Biochemist: The target is a DUF4258 domain-containing protein: MKIEFTDHAEDKFLILEEHNFLIDKETVIKTINEPDKTVAGRKGRLIAQKAIDEKHLLRVVYEIKNYRIIIVTFYPTRRSRHEDKI

The starting nanobody, numbered sequentially along its chain, is: QVQLQESGGGLVQPGGSLRLSCAASGRNLSRRYLSWFRQAPGKEREFVATAGPGGGGTFYADSVQGRFTVSRDNAKNTVYLQMNSLKPEDTAVYYCAINRSATGGYMDFYWGQGTQVTVSS

Folding the sequences together gives this model.
């Protein structure tokens, strides 16, 4: 099943690097394949969430269409001690 | 190694219901997507529904939204597909799938053997 990135998702790598977040494609792919948690997003999208270090999670927004996984966007967010449930 | 055994397929009239089950043997699957796909003759295999890990959400293809319900029982390593208001276009081989690995821009799955669902008078 092929994994594709939207143009917006491709742009996120550079944007995050400019803000001192170095996220590579492998980390995004690992987040969707081995998430700590998934939740329903808007309009038939899924959100995969995975801890990436002691202070941050990665959230990846994606869709499944036909026989493809489409990564729409992703972003880091800070972990909270009350939100670290697995 | 993971083995998947689907059951519950059969012949049903339009508007009828069926419940598919898929039992997985082997490992703890609580951190995996437990999914259903289907393939009609002459068509590509298509996504139907998934039950995400971690008590997460369910997700459905547009064509089955509101008619099908996916659920999972982590204690039994089992995923279910309740199919209501069945239509002739739902006729397909239904496959259980569990994500295996993802590298190089592809996600791999373990696949069951499939169960035939036929919706016809």
């Amino acid at each position: 099943m092929k994994i594709e990135f939207t143009d917006h998702a491709e742009d996120k790598f550079l944007i995050l690097e400019e803000h001192n977040f170095l996220i590579d494609k492998e980390t995004v792919i690992k987040t969707i394949n081995e998430p700590d948690k998934t939740v329903a997003g808007r309009k038939g999208r899924l959100i995969a969430q995975k801890a990436i270090d002691e202070k941050h999670l990665l959230r990846v927004v994606y869709e499944i269409k036909n026989y493809r996984i489409i990564i729409v966007t992703f972003y880091p967010t800070r972990r909270s001690r009350h939100e670290d449930k697995i | 190694q993971v083995q998947l055994q689907e059951s519950g397929g059969g012949l049903v009239q339009p508007g009828g219901s069926l419940r598919l089950s898929c039992a997985a043997s082997g490992r703890n699957l609580s951190r995996r997507y437990l999914s259903w796909f289907r393939q009609a003759p002459g068509k590509e295999r298509e996504f139907v529904a998934t039950a995400g890990p971690g008590g997460g959400g369910t997700f459905y293809a547009d064509s089955v939204q509101g008619r099908f319900t996916v659920s999972r029982d982590n204690a039994k390593n089992t995923v279910y597909l309740q199919m209501n208001s069945l239509k002739p276009e739902d006729t397909a081989v239904y496959y259980c799938a569990i994500n295996r690995s993802a590298t190089g821009g592809y996600m791999d799955f373990y696949w069951g053997q499939g169960t035939q669902v036929t919706v016809s008078s």

Structural biologist: Every structure and outcome here comes from computation rather than measurement.

Biochemist: What do R31I, Y33D and G105R together do to binding?

Structural biologist: They greatly weaken predicted binding. In the parent sequence, our best design so far, binder Arg31 forms a salt bridge with target Asp36, Tyr33 rests against the target, and Gly105 pairs backbones with target Ile3. The mutant has no reliable pose, and I cannot single out one replacement.

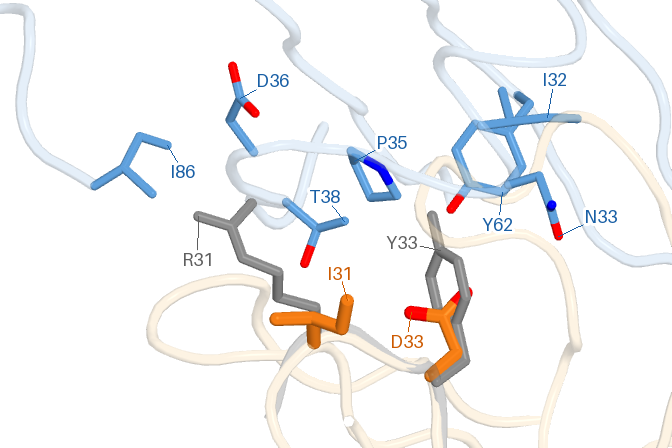
Y33D and R31I overlaid on the parent pose near target Ile32, Asp36 and Tyr62, with old side chains gray, new ones orange and target residues blue. Dashes in these pictures mark polar contacts in a single prediction; some don't hold up in repeat predictions, and the text doesn't count them.

Biochemist: How does a mutant with G54P, G105R and Y106F fare?

Structural biologist: It fares far worse in the prediction. Binder Gly54 originally grazes target Asp36 and Lys37, while Tyr106 lies against target Lys2. Replacing two glycines may strain the loops, but there is no dependable pose to check.

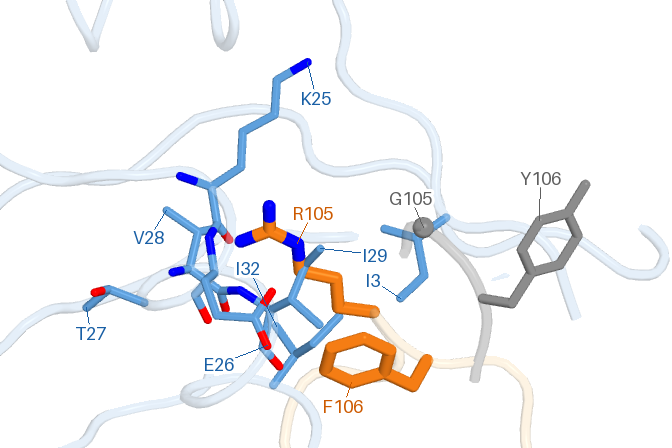
Y106F and G105R overlaid on the parent pose near target Ile3, Lys25 and Ile29.

Biochemist: Consider G52E, G57S and Y106A. Do they raise, lower or preserve binding?

Structural biologist: They lower predicted binding sharply. Both binder glycines skim target Thr38, and alanine removes the ring that meets target Lys2. Crowding or lost packing could be responsible, though the mutant's placement is uncertain.

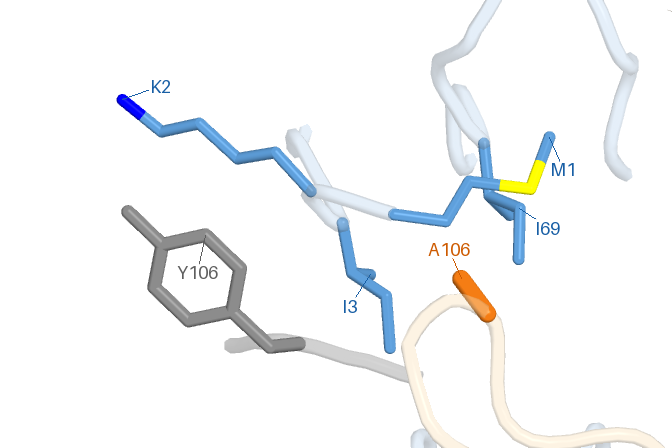
Y106A overlaid on the parent pose near target Met1, Lys2 and Ile3.

Biochemist: How does binding shift, if at all, with Y33D alone?

Structural biologist: It shifts far downward in the model. Binder Tyr33, in CDR1, nestles among target Ile32, Pro35, Thr38 and Tyr62, hydrogen bonding to Tyr62 and the Ile32 backbone. No trustworthy pose emerges, but aspartate is probably too short and too charged for that partly hydrophobic patch.

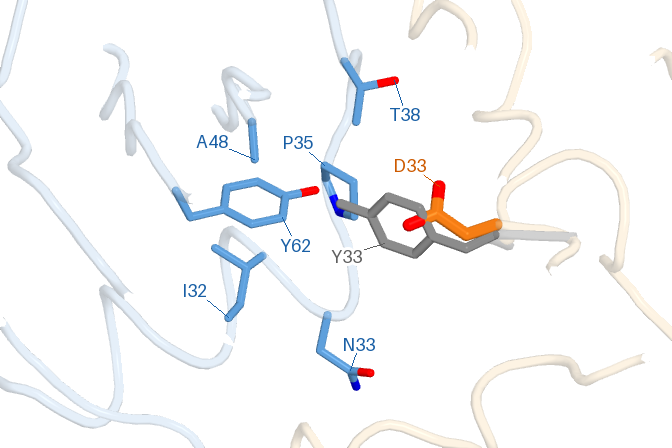
Y33D overlaid on the parent pose among target Ile32, Pro35, Thr38 and Tyr62.

Biochemist: Would A102R make this a worse binder or a better one?

Structural biologist: Worse, by the prediction. Binder Ala102, in CDR3, sits against target Asn33. Arginine may be too large there, although its contacts remain unresolved.

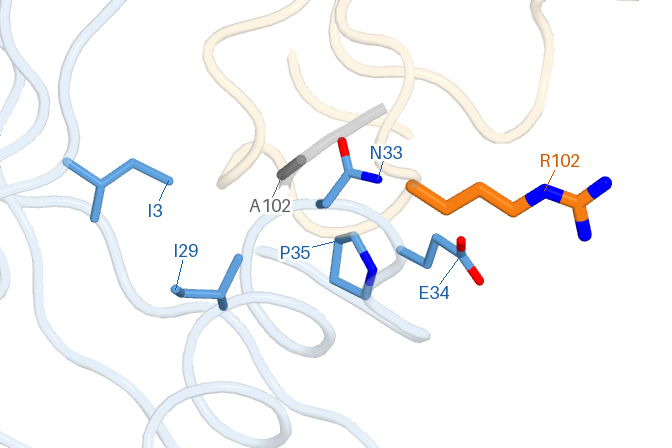
A102R overlaid on the parent pose near target Asn33 and Glu34.

Biochemist: I need a binder at least as good as the parent sequence. Does P53H clear that bar?

Structural biologist: No, it is predicted to fall far short. Binder Pro53, in CDR2, fits against target Pro35 and Thr38, and its backbone hydrogen bonds to Thr38. Histidine gives no reliable pose, perhaps because this spot suits a compact ring that restrains the loop.

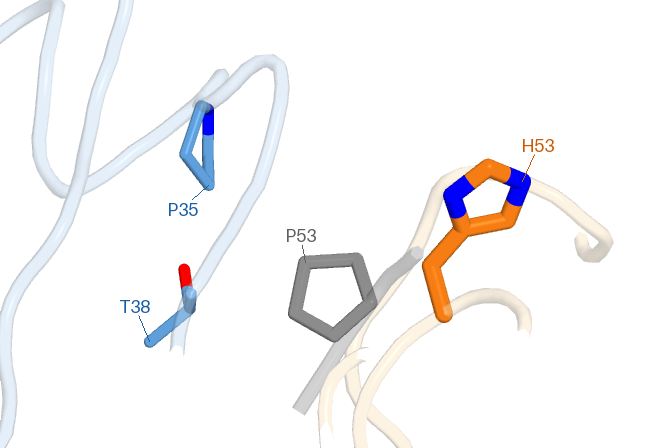
P53H beside target Pro35 and Thr38.

Biochemist: What does A102G do to binding?

Structural biologist: It strengthens predicted binding and joins the parent sequence. Glycine only brushes target Asn33, while the backbone of binder Tyr106 gains a hydrogen bond to that residue. Some contacts disappear, including binder Trp111 against target Tyr67. Given the arginine result, I infer that less bulk lets CDR3 settle more comfortably.

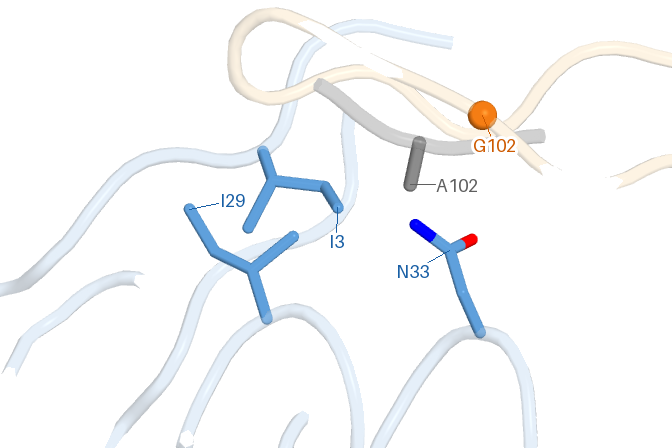
A102G near target Ile3, Ile29 and Asn33.

Biochemist: How do P53F, F59V and M107W fare against that new parent sequence?

Structural biologist: They fare worse in the model. Binder Phe53 adds contact with target Lys37, and Val59 still reaches target Leu46. Binder Trp107 keeps methionine's backbone bond to target Met1 and spreads onto target Tyr62 and Ile64, but leaves Asn33. Binder Tyr106 also loses its new hydrogen bond, which may offset the added packing.

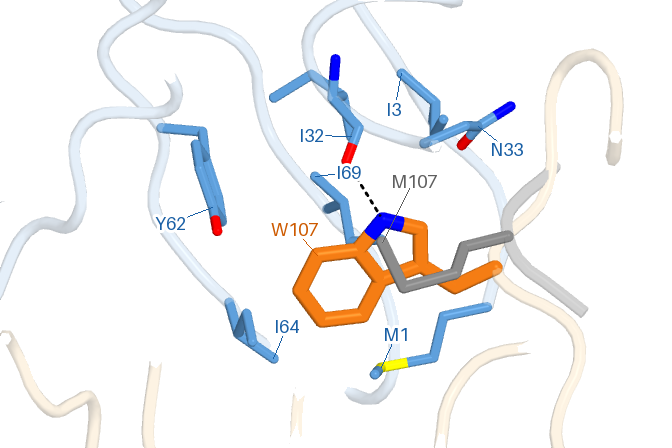
M107W among target Met1, Ile32, Tyr62, Ile64 and Ile69.

Biochemist: Take R31P, N99Y and G105D. Is binding raised, lowered or preserved?

Structural biologist: Predicted binding is greatly lowered. Proline cannot keep the salt bridge to target Asp36, and tyrosine may disrupt binder Asn99's hydrogen bond to the target Asn33 backbone. The mutant cannot be placed convincingly, so aspartate's effect near target Ile3 is unclear.

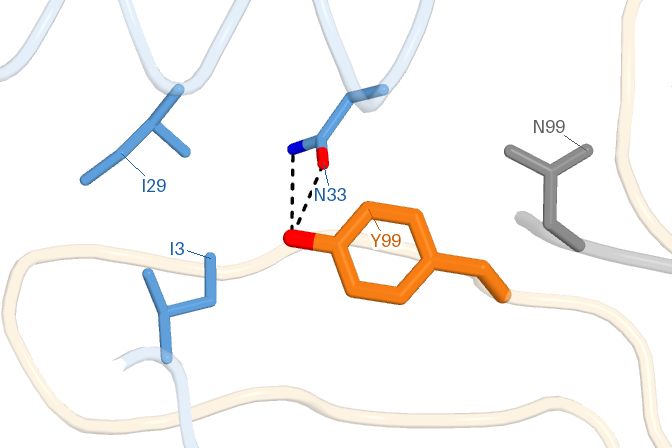
N99Y near target Ile29 and Asn33.

Biochemist: Does G52I shift binding?

Structural biologist: It shifts steeply downward in the prediction. Where glycine hardly meets target Thr38, isoleucine presses against target Thr38 and Leu46. However, binder Arg31 loses its salt bridge, and binder Pro53 loses its packing with target Pro35 and its backbone pairing with Thr38. Isoleucine seems to fill the space at its neighbors' expense.

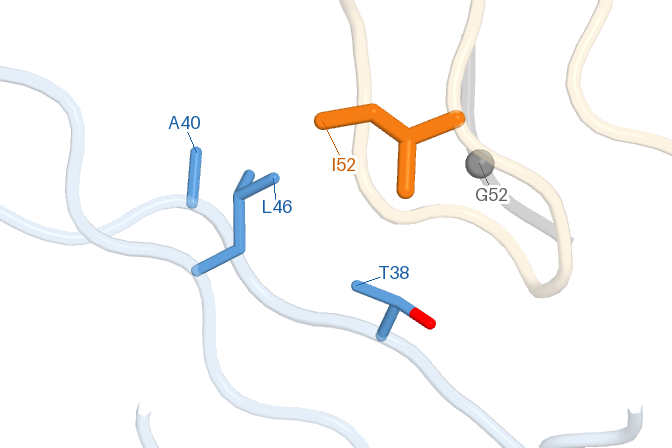
G52I near target Thr38, Ala40 and Leu46.

Biochemist: Hypothetically, would Y106L make binding worse or better?

Structural biologist: Much worse, as modelled. Binder Tyr106 lies along target Lys2 and bonds through its backbone to target Asn33. Leucine yields no dependable pose; a flat aromatic ring may support the lysine's long side chain better.

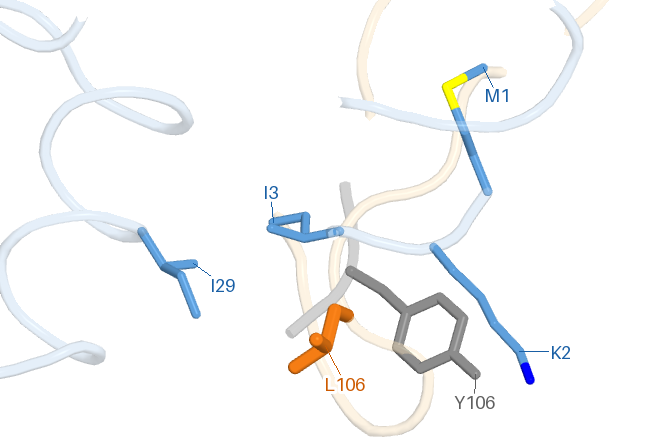
Y106L near target Met1, Lys2 and Ile3.

Biochemist: Does a mutant with P53K, N99L and G105K at least match the parent sequence?

Structural biologist: No, its predicted binding falls far short. The original residues hydrogen bond to target Thr38, Asn33 and Ile3, respectively. The new arrangement is uncertain, but leucine lacks asparagine's polar amide, and the added lysines may repel the target's own.

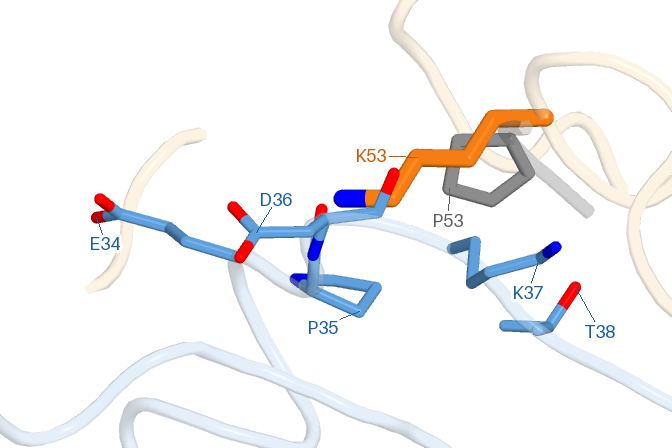
P53K overlaid on the parent pose near target Pro35, Lys37 and Thr38.

Biochemist: What do G52L, G105E and D108Y do to binding?

Structural biologist: They greatly strengthen predicted binding, and all enter the parent sequence. Binder Glu105 keeps the backbone bond to target Ile3, adding a salt bridge to target Lys25 and packing against Ile29. Binder Leu52 reaches target Leu46 without costing the Arg31 salt bridge, perhaps because leucine branches farther from the backbone than isoleucine. Binder position 108 makes no lasting contact before or after. The framework also gains contacts with target Asn66 and Tyr67, though binder Tyr33 loses some packing. No single replacement can take the credit.

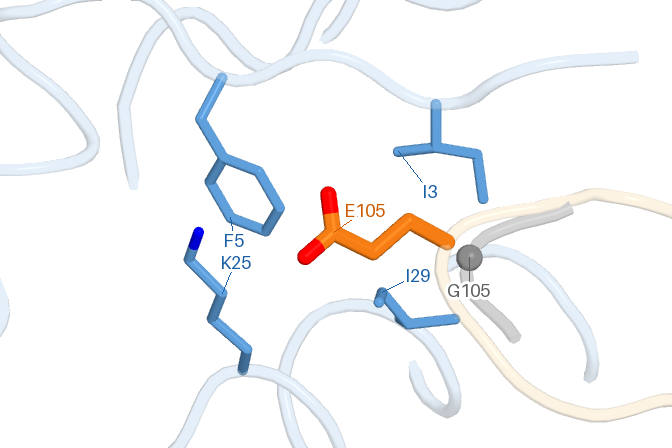
G105E near target Ile3, Lys25 and Ile29.

Biochemist: How does the P53T, G104Y and Y106T mutant fare?

Structural biologist: It is predicted to fare far worse. Binder Thr53 trades packing against target Thr38 for hydrogen bonds, and Tyr104, like the glycine it replaces, only skims the target. Binder Thr106 gives up tyrosine's packing against target Met1 and Lys2, a plausible cost given Y106L.

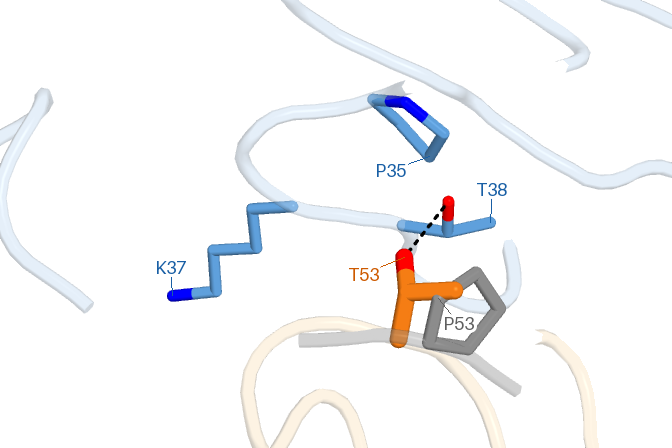
P53T beside target Pro35, Lys37 and Thr38.

Biochemist: Consider L52I, G54E and G56F. Do they raise, lower or preserve binding?

Structural biologist: They lower computed binding substantially. Binder Leu52 rests on target Leu46, while Gly54 grazes target Asp36 and Gly56 skims target Thr38 through Ala40. Without a reliable pose, I can only suggest crowding, or repulsion between the new glutamate and target Asp36.

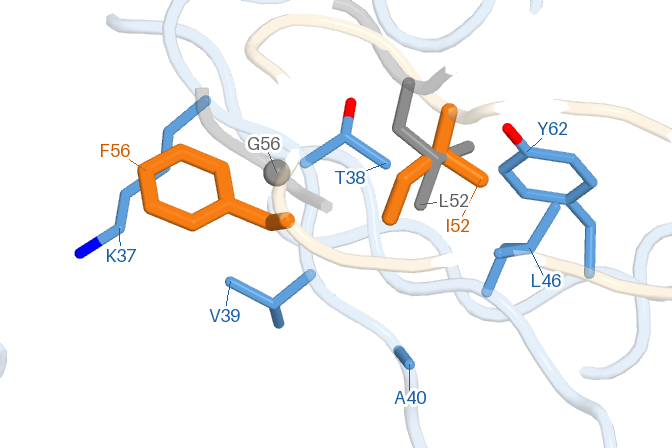
L52I and G56F overlaid on the parent pose near target Thr38, Val39, Ala40 and Leu46.

Biochemist: How does binding shift, if at all, with L29F, S101P and G104T?

Structural biologist: It shifts upward in the prediction, and these replacements are kept. Binder Pro101 settles against target Glu34, which serine only brushed, and may stiffen CDR3. Binder Thr104 touches the target lightly, and binder position 29 still makes no stable contact. Binder Tyr33 also regains packing with target Pro35 and hydrogen bonds to target Thr38. The individual contributions remain unknown.

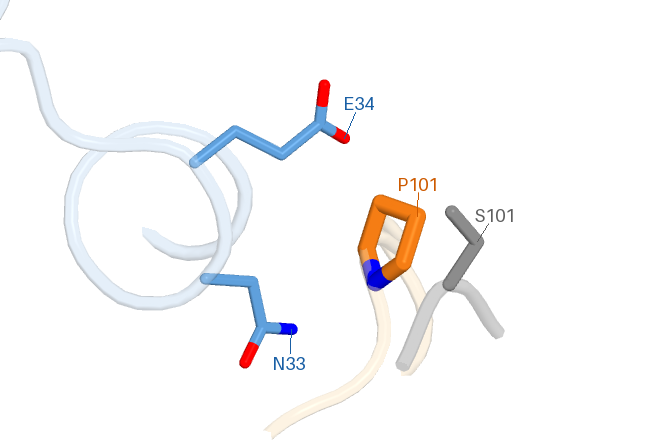
S101P beside target Asn33 and Glu34.

Biochemist: Which design is best overall?

Structural biologist: The one carrying L29F, G52L, S101P, A102G, G104T, G105E and D108Y. It has a confidently modelled interface and is predicted to bind far better than the start: QVQLQESGGGLVQPGGSLRLSCAASGRNFSRRYLSWFRQAPGKEREFVATALPGGGGTFYADSVQGRFTVSRDNAKNTVYLQMNSLKPEDTAVYYCAINRPGTTEYMYFYWGQGTQVTVSS

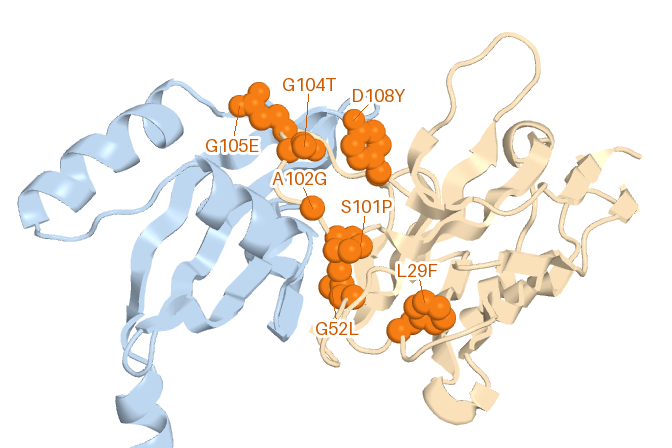
The final complex, with the target pale blue, the binder pale orange and side chains that differ from the start as orange spheres.

Biochemist: What does this target want from a binder?

Structural biologist: The predictions favor binder Tyr33 against target Pro35 and Thr38, compact Pro53 on the same patch, and aromatic Tyr106 along target Lys2. A lone replacement at each is very costly. CDR3 backbone bonds hold target Met1, Ile3 and Asn33, while binder Met107 and the framework aromatics supply hydrophobic packing.

The best model also pairs binder Arg31 with target Asp36, binder Glu105 with target Lys25, and binder Leu52 with target Leu46, though support for these comes from combined replacements. Within the binder, the predictions favor glycine at 102 and disfavor arginine there, aspartate at 33, isoleucine at 52, histidine at 53 and leucine at 106. Positive charge at 105 also looks unfavorable, but appears only alongside other changes.